Mutations in a minibinder against an EF-hand domain pair from Hexamita inflata

The starting design was a 63-residue minibinder that laid two helices against its target, an EF-hand domain pair from Hexamita inflata.

Target sequence: MYPKEYEQYIDTQPTCEPSMLQLPESMLRKWYSQLNSNQPVTAQMFSLLRLDFPFVSPALFNKCLSLMTSPMDFTLFSHYATILDQSLNCSEQFVLFSILDTTNSNSISIDQFTLFLSALKVETENENCRNVIDFFARNGELEFEDFENVVNQIENYQT

Starting design: SNLTDKEADKLLDVIEQAIKDGDVDQVEAILDRFGEKLKKSSKAKRYKKVKAKAEVFIQAANQ

Computed backbone of the complex, before any changes:
Amino acid sequence: MYPKEYEQYIDTQPTCEPSMLQLPESMLRKWYSQLNSNQPVTAQMFSLLRLDFPFVSPALFNKCLSLMTSPMDFTLFSHYATILDQSLNCSEQFVLFSILDTTNSNSISIDQFTLFLSALKVETENENCRNVIDFFARNGELEFEDFENVVNQIENYQT
Amino acid sequence: SNLTDKEADKLLDVIEQAIKDGDVDQVEAILDRFGEKLKKSSKAKRYKKVKAKAEVFIQAANQ
């Protein structure tokens, strides 16, 4: 009893919807200045904001922190804080993809995906995992749908 | 602005998991920020039950 148009409609629904929790720039500036006395913000400093995003599970928050490997200027800090603020309406995979997508280009490189696997301590020695990554990457890039497909395939190998 | 059904259920799931994890600070932070919106949401009945459980948990943790 499910017409084809209904199934296609479901498949095209956005994976993330605008959050009512939008962050004004003044709040971002306040947080950044509180964390950054004279140095860019580190992941350790960012972790002090955990309770400012209380709807993010500790597991997801810690995964995001592990992907924050570079010191943050205000632009990168704002990107991360905005992703977490909007996460109530997003899948966990979309949040992680968006954290990796530091240029906000809607794509990540194979190198960024490898960082994701390494930071989350996922074993990548399996030839099948590498073949899956190479199969879905387009010109060395993964859009969110590609990322989602690879993650799901790798999870199947690990179980 | 009002919470969607999906947002309300996710917040309530997070509260319940935070109780299981023993994270008093997370439970309190969600209740403080979203309690009024959850009360006005379509999930108000579920919220009433989850809030009662959360209050017992917070009270026990503060003793």

On the binder's first helix, Glu7, Lys10 and Leu11 gathered around target Leu88, with hydrogen bonds to that loop, while Val14 rested against target Phe55. On the second helix, binder Ala29 and Ile30 met target Pro54, and binder Phe34 lay against target Leu21 and Phe55. Binder Asp23 and Arg33 formed salt bridges with target Arg50 and Asp85, respectively.

Every structure and outcome described here came from computational prediction, and none was measured in a laboratory. Each design was made from, and compared with, the best one up to that point, called the template.

Design 1. Modeling suggested that, upon K37N, the binder retained its affinity for the target. Lys37, on the binder's second helix, had no consistent partner, and the shorter, neutral asparagine only grazed target Met20. Its charge apparently mattered little in this setting, and the starting design remained the template.

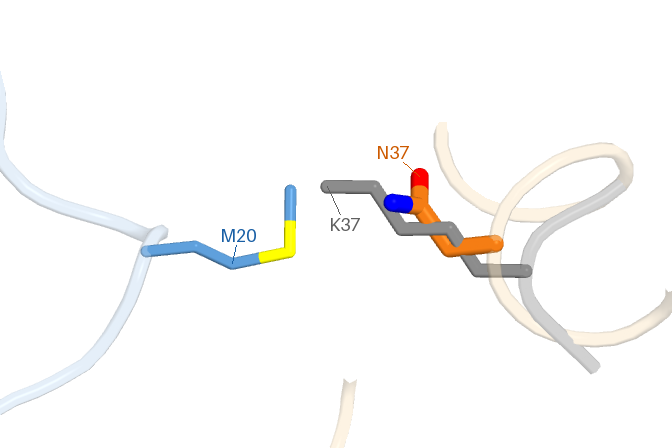
K37N near target Met20, with the old side chain in gray, the new one in orange and target residues in blue. Each close-up shows one of several predicted models, with close polar atoms joined by dashes; only those that persist from model to model count as bonds in the text.

Design 2. After N2V+A29L, the predicted affinity was much lower. Binder Asn2, in the N-terminal loop, had only brushed target Met20, whereas binder Ala29 had sat directly against target Pro54. The variant could not be placed reliably on the target. Crowding by the larger leucine was a plausible cause, though this pair alone could not establish it.

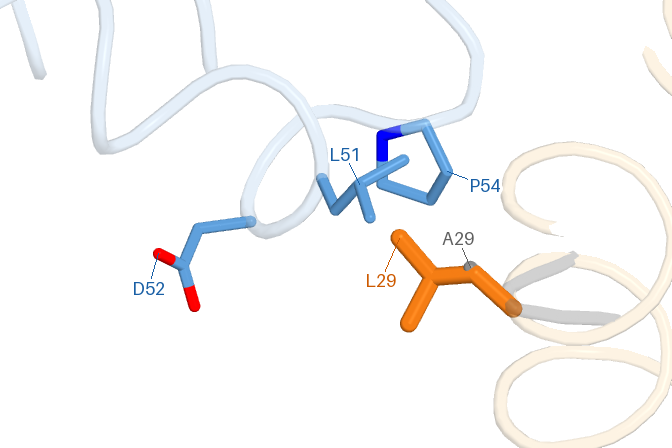
A29L beside target Leu51, Asp52 and Pro54, with the variant overlaid on the template's pose.

Design 3. With L3Y+K10I+L11Y, the modeled affinity fell far below the template's, and no dependable binding arrangement emerged. Binder Leu3 had rested on target Met20, and binder Lys10 and Leu11 on target Leu88. Lys10 had also hydrogen-bonded to the backbone of target Ser87 and Leu88, which an isoleucine side chain cannot do. The tyrosines added bulk where leucines had fitted, so any of the three mutations could have contributed.

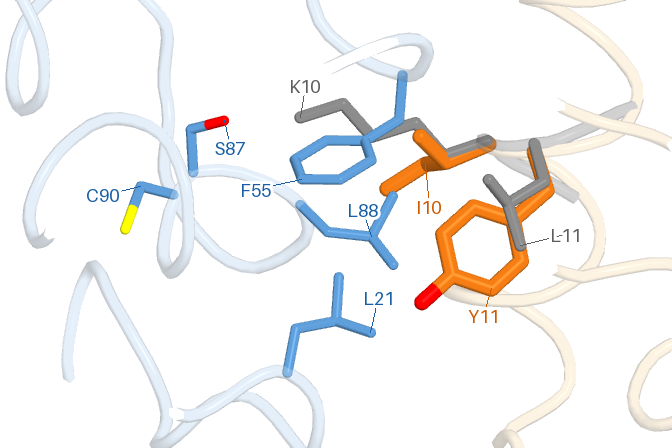
K10I and L11Y near target Phe55, Ser87 and Leu88, with the variant overlaid on the template's pose.

Design 4. The K10P+R33A variant was predicted to bind far worse, and its position on the target was uncertain. It removed the side chain of binder Lys10, which bonded to the target's Leu88 loop, and that of binder Arg33, which reached the Asp52 backbone and Asp85 on the target. Proline also tends to disrupt a helix, so the loss could have reflected missing polar contacts, a distorted first helix or both.

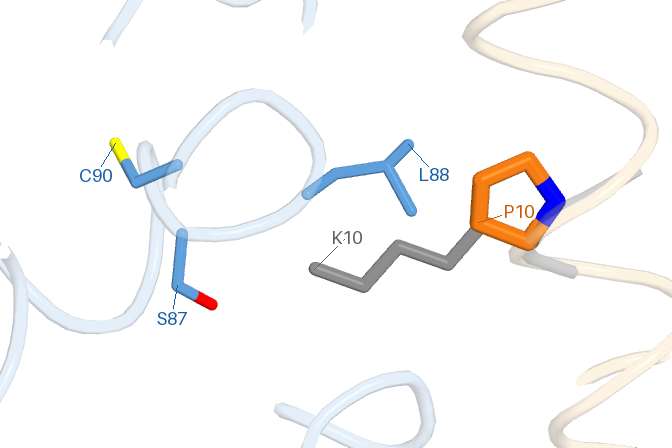
K10P near target Ser87, Leu88 and Cys90, with the variant overlaid on the template's pose.

Design 5. Modeling suggested that, upon A29L alone, the binder lost much of its affinity, again without a well-defined complex. This mutation was therefore enough to account for the result of design 2. The methyl group of binder Ala29 had fitted against target Pro54, and the likely reading was that the helix approached too closely there to admit a leucine.

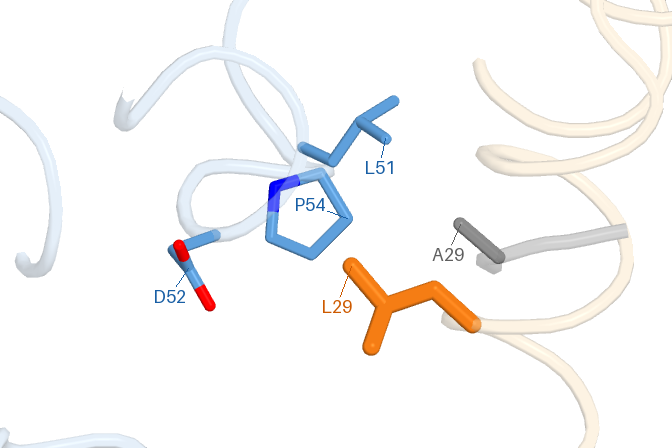
A29L beside target Leu51, Asp52 and Pro54.

Design 6. After N2D+L3E+R33K, the computed affinity was lower, and the binder's placement was unreliable. The first two mutations put negative charges where the binder's N-terminal loop had touched the nonpolar target Met20. Lysine kept the charge at binder position 33, but might not have reproduced arginine's bonds to the target's Asp52 backbone and Asp85. These possible costs could not be separated.

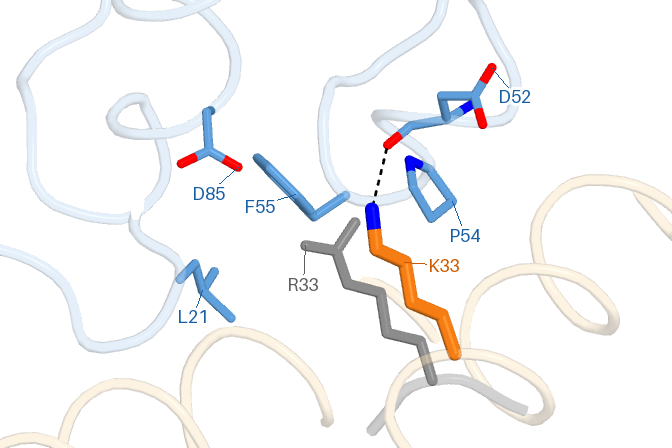
R33K among target Leu21, Asp52, Pro54, Phe55 and Asp85.

Design 7. With V14G, the expected affinity dropped sharply relative to the template, and the model found no convincing way to seat the binder. Val14, on the binder's first helix, had covered part of target Phe55. Glycine offers no side chain to an aromatic ring and also favors helices poorly, so both packing and helix stability may have suffered.

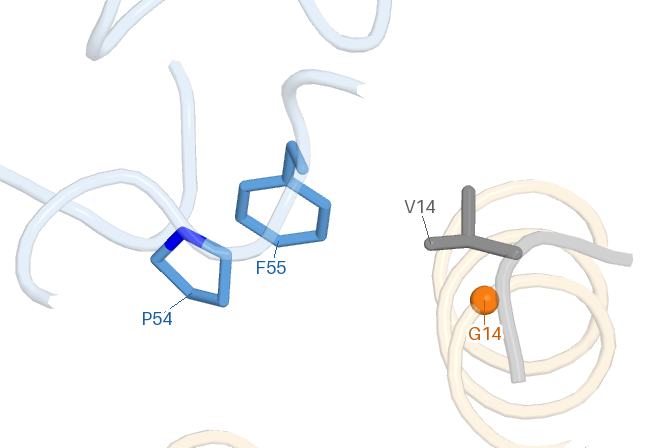
V14G near target Pro54 and Phe55.

Design 8. The T4S+V14I+K40N variant was predicted to bind about as well as the template. Binder Ile14 kept the valine's contact with target Phe55, suggesting room for a slightly larger branched side chain. Binder Ser4 skimmed target Asn89, where threonine had made no lasting contact, and position 40 stayed clear of the target. The starting design was still the template.

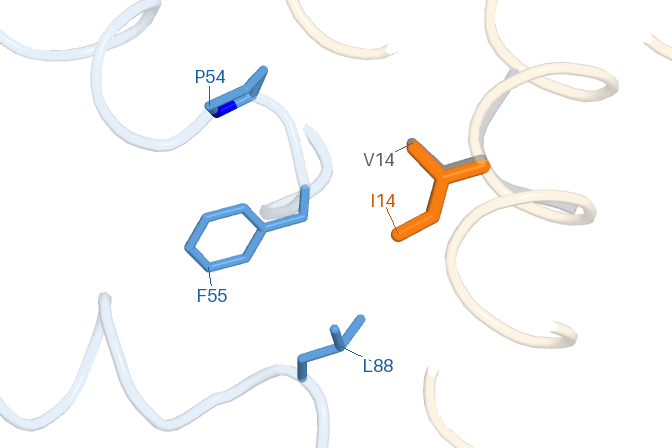
V14I near target Pro54, Phe55 and Leu88.

Design 9. Modeling suggested that, upon I30R, the binder suffered a large loss of affinity and no longer had a well-defined seat. Ile30, on its second helix, had pressed against target Pro54. Arginine probably fared badly because it brought a long, charged side chain into a nonpolar patch, where shedding water is costly.

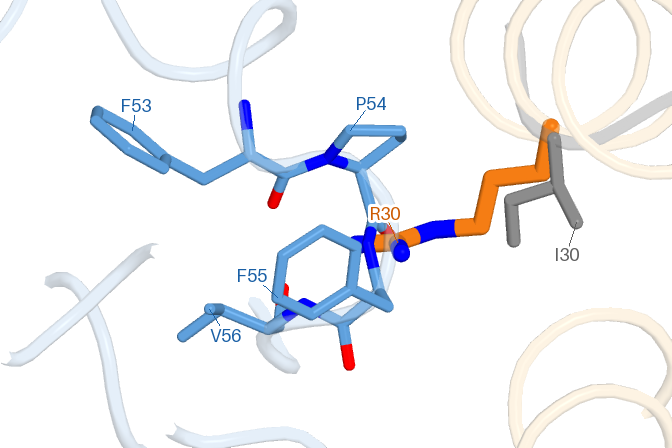
I30R beside target Phe53, Pro54, Phe55 and Val56, with the variant overlaid on the template's pose.

Design 10. After Q26R, the predicted affinity was higher. Gln26, early in the binder's second helix, had hydrogen-bonded to the backbone of target Pro54. Arginine kept that bond, added one to the target's Val56 backbone and lay against target Pro58. Its length and hydrogen-bond donors seemed to suit this stretch of backbone, outweighing the loss of binder Lys10's bond to target Ser87. This design became the template.

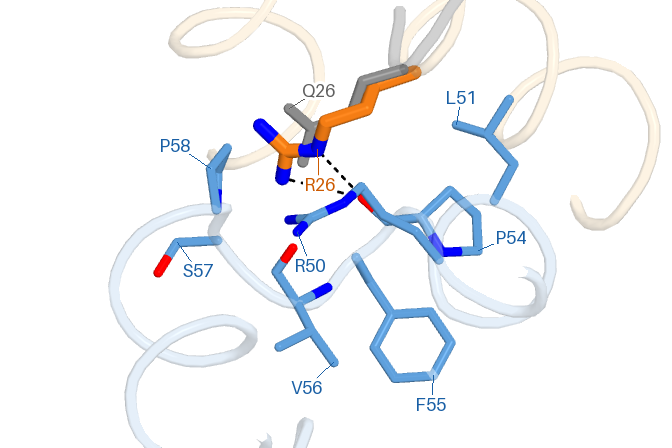
Q26R near target Pro54, Val56 and Pro58.

Design 11. With D9E+V14I, the modeled affinity rose above the template's. Neither residue at binder position 9 engaged the target consistently, and binder Ile14 met target Phe55 as valine had, so the contacts did not explain the gain. Glutamate favors helices more than aspartate, and isoleucine offers more nonpolar surface, but V14I had brought no evident benefit alongside the other mutations of design 8. Both mutations were carried forward.

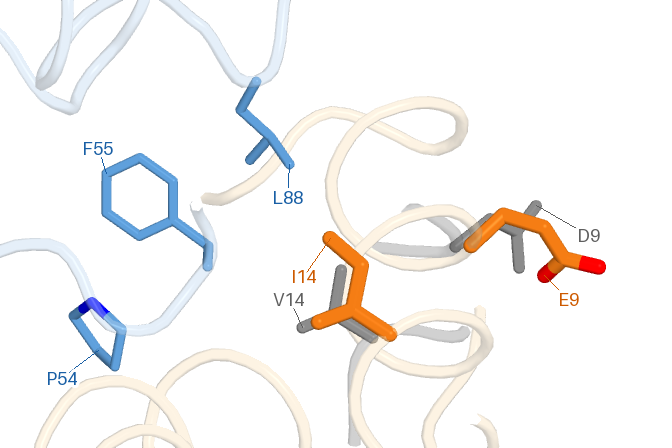
V14I and D9E, shown with target Pro54, Phe55 and Leu88.

Design 12. The D23R variant was predicted to bind much worse and had no trustworthy placement. Asp23, in the loop between the binder's helices, had paired with target Arg50 in the starting design, although in this template it merely grazed target Pro58. A broken salt bridge was thus an incomplete explanation. Extra bulk, or a positive charge near target Arg50 and binder Arg26, may have been responsible.

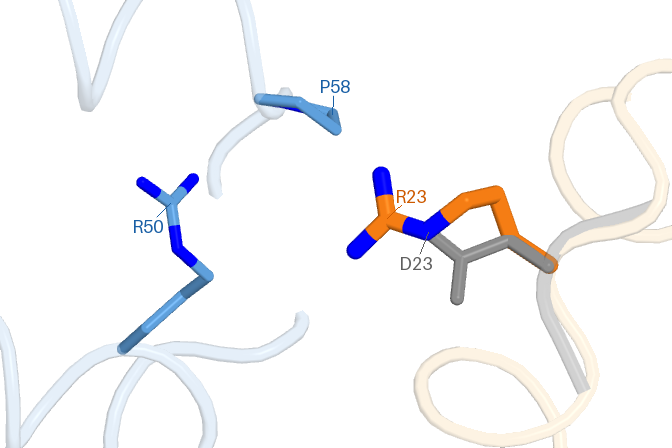
D23R near target Arg50 and Pro58, with the variant overlaid on the template's pose.

Design 13. Modeling suggested that, upon K10H+R26Y+K37R, the binder lost a great deal of affinity, leaving the complex poorly defined. In the template, binder Lys10 bonded to the backbone of target Leu88, binder Arg26 bonded to that of target Pro54 while lying along Pro58, and binder Lys37 rested on target Met20. The rigid rings of histidine and tyrosine may have been unable to mimic the flexible donors they replaced, but no single mutation could be blamed.

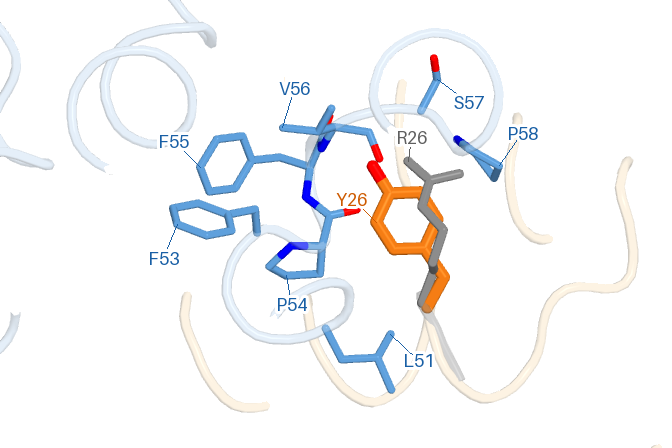
R26Y beside target Pro54, Val56 and Pro58, with the variant overlaid on the template's pose.

Design 14. After E9D+R33H, the computed affinity was lower. Binder His33 leaned on target Leu21 but lacked arginine's hydrogen bond to the target's Asp52 backbone, while binder Ala29 gained contact with target Leu51. Position 9 remained outside the interface. Either the missing bond or the return to aspartate, which undid part of design 11, could have caused the decline.

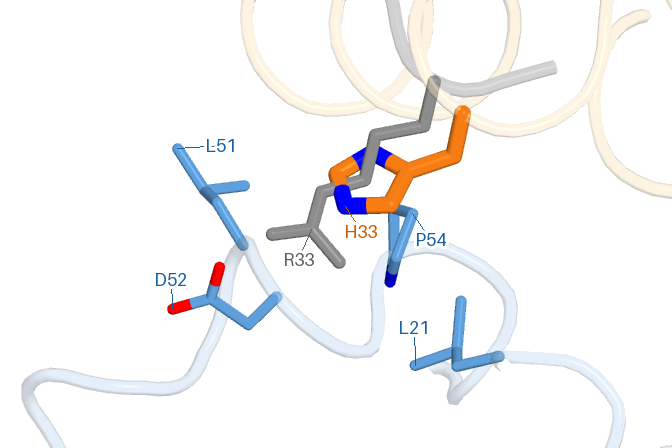
R33H among target Leu21, Leu51, Asp52 and Pro54.

Design 15. With S1T+D25Y+R26Y, the expected affinity fell far short of the template's, and the binding arrangement was uncertain. Binder Ser1 had only skimmed target Met20, but binder Asp25 had rested on target Leu51, and binder Arg26 had engaged target Pro54 and Pro58. Adjacent tyrosines could have crowded this end of the second helix. Sharing R26Y with design 13 made that mutation a suspect, though it was never tested alone.

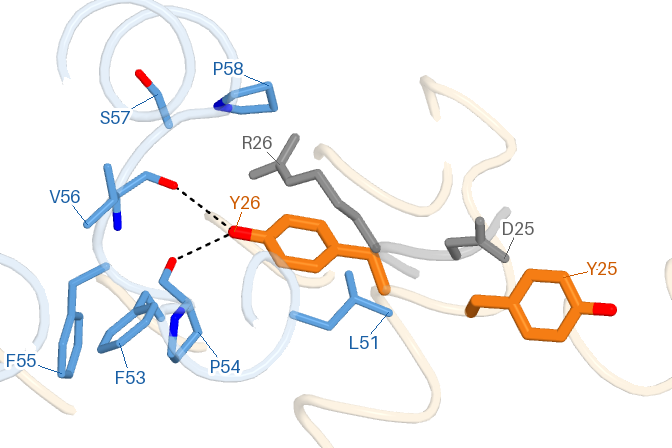
R26Y and D25Y near target Leu51, Pro54 and Pro58.

Design 16. The E7D+I30L+R33H variant was predicted to bind better. Binder Asp7 lost glutamate's packing against target Asn89 but kept the hydrogen bond to it and the contact with target Leu88. Binder Leu30 reached target Phe55 as well as Pro54, and binder His33 traded arginine's backbone bond for a fit against target Leu21, Asp52 and Pro54. Elsewhere, binder Lys10 gained a bond to target Asn89, binder Ala29 met target Leu51, and binder Phe34 met target Met20. Since R33H had also appeared in design 14, its value may have depended on the accompanying residues. All three mutations entered the template.

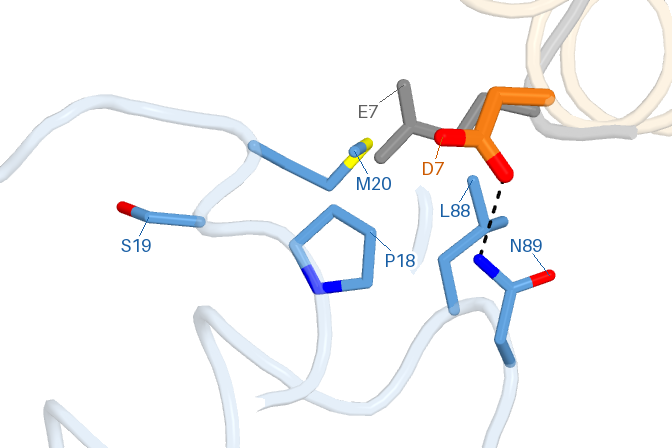
E7D near target Met20, Leu88 and Asn89.

Design 17. Modeling suggested that, upon S1A+K6D+L11M, the binder lost affinity by a wide margin. Binder positions 1 and 6 gave up faint contacts with target Gln22 and Asn89, respectively, while binder Met11 still touched target Leu88. Binder Asp7 and Lys10 lost their hydrogen bonds to target Asn89, and binder Phe34 lost target Met20. The new charge beside Asp7 or the more flexible methionine may have shifted the first helix.

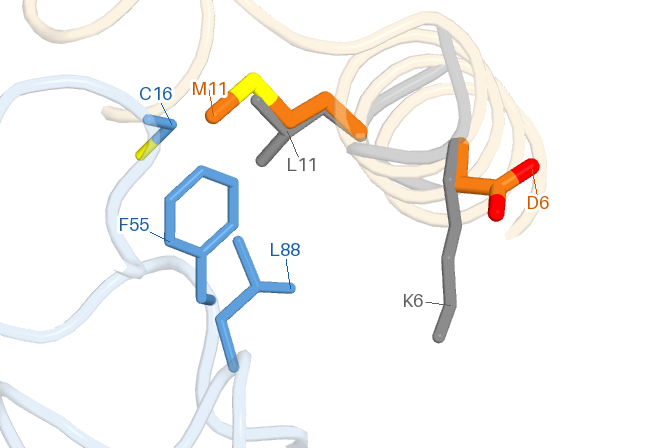
L11M and K6D with target Cys16, Phe55 and Leu88, the template overlaid on the variant's pose.

Design 18. After D23W+H33Y, the predicted affinity was far lower, and the binder could not be positioned with any certainty. Binder Asp23 had lightly touched target Arg50 and Pro58, while binder His33 had nestled against target Leu21, Asp52 and Pro54. Both replacements were larger, so crowding at either site was plausible, as was a cost from removing the loop's negative charge.

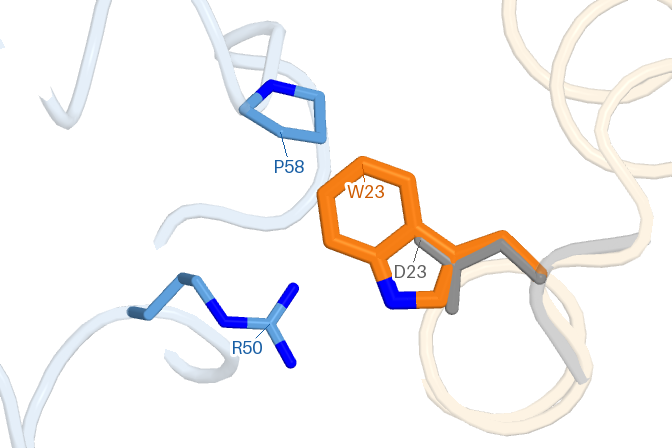
D23W near target Arg50 and Pro58, with the variant overlaid on the template's pose.

Design 16 was the best overall. It carried E7D+D9E+V14I+Q26R+I30L+R33H, had a confidently modeled interface and was predicted to bind far better than the starting design.

Final design: SNLTDKDAEKLLDIIEQAIKDGDVDRVEALLDHFGEKLKKSSKAKRYKKVKAKAEVFIQAANQ

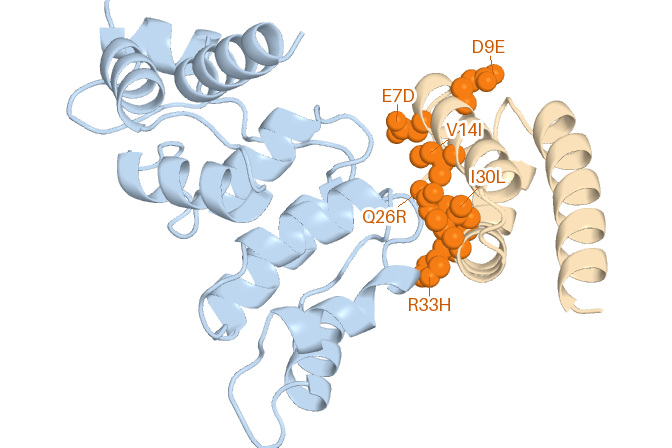
The final complex, with the target in pale blue, the binder in pale orange and side chains that differ from the start as orange spheres.

The predictions favored closely fitted nonpolar side chains around target Pro54 and Phe55: a small alanine at binder position 29, valine or isoleucine at 14, and isoleucine or leucine at 30. Phe34 completed this patch, though it was never varied. At the edge, they favored arginine at binder position 26, reaching the target's Pro54 backbone and Pro58. Around target Leu88 and Asn89, the best designs kept an acidic residue at binder position 7, lysine at 10 and leucine at 11. Histidine at 33 was favored only together with Asp7 and Leu30, in a binder that also had Glu9.

The clearest things to avoid, each predicted to be costly on its own, were leucine at binder position 29, glycine at 14, and arginine at 30 or in place of Asp23. Every design that introduced tyrosine or tryptophan, or replaced Lys10, also scored as a weaker predicted binder, although always with other mutations present.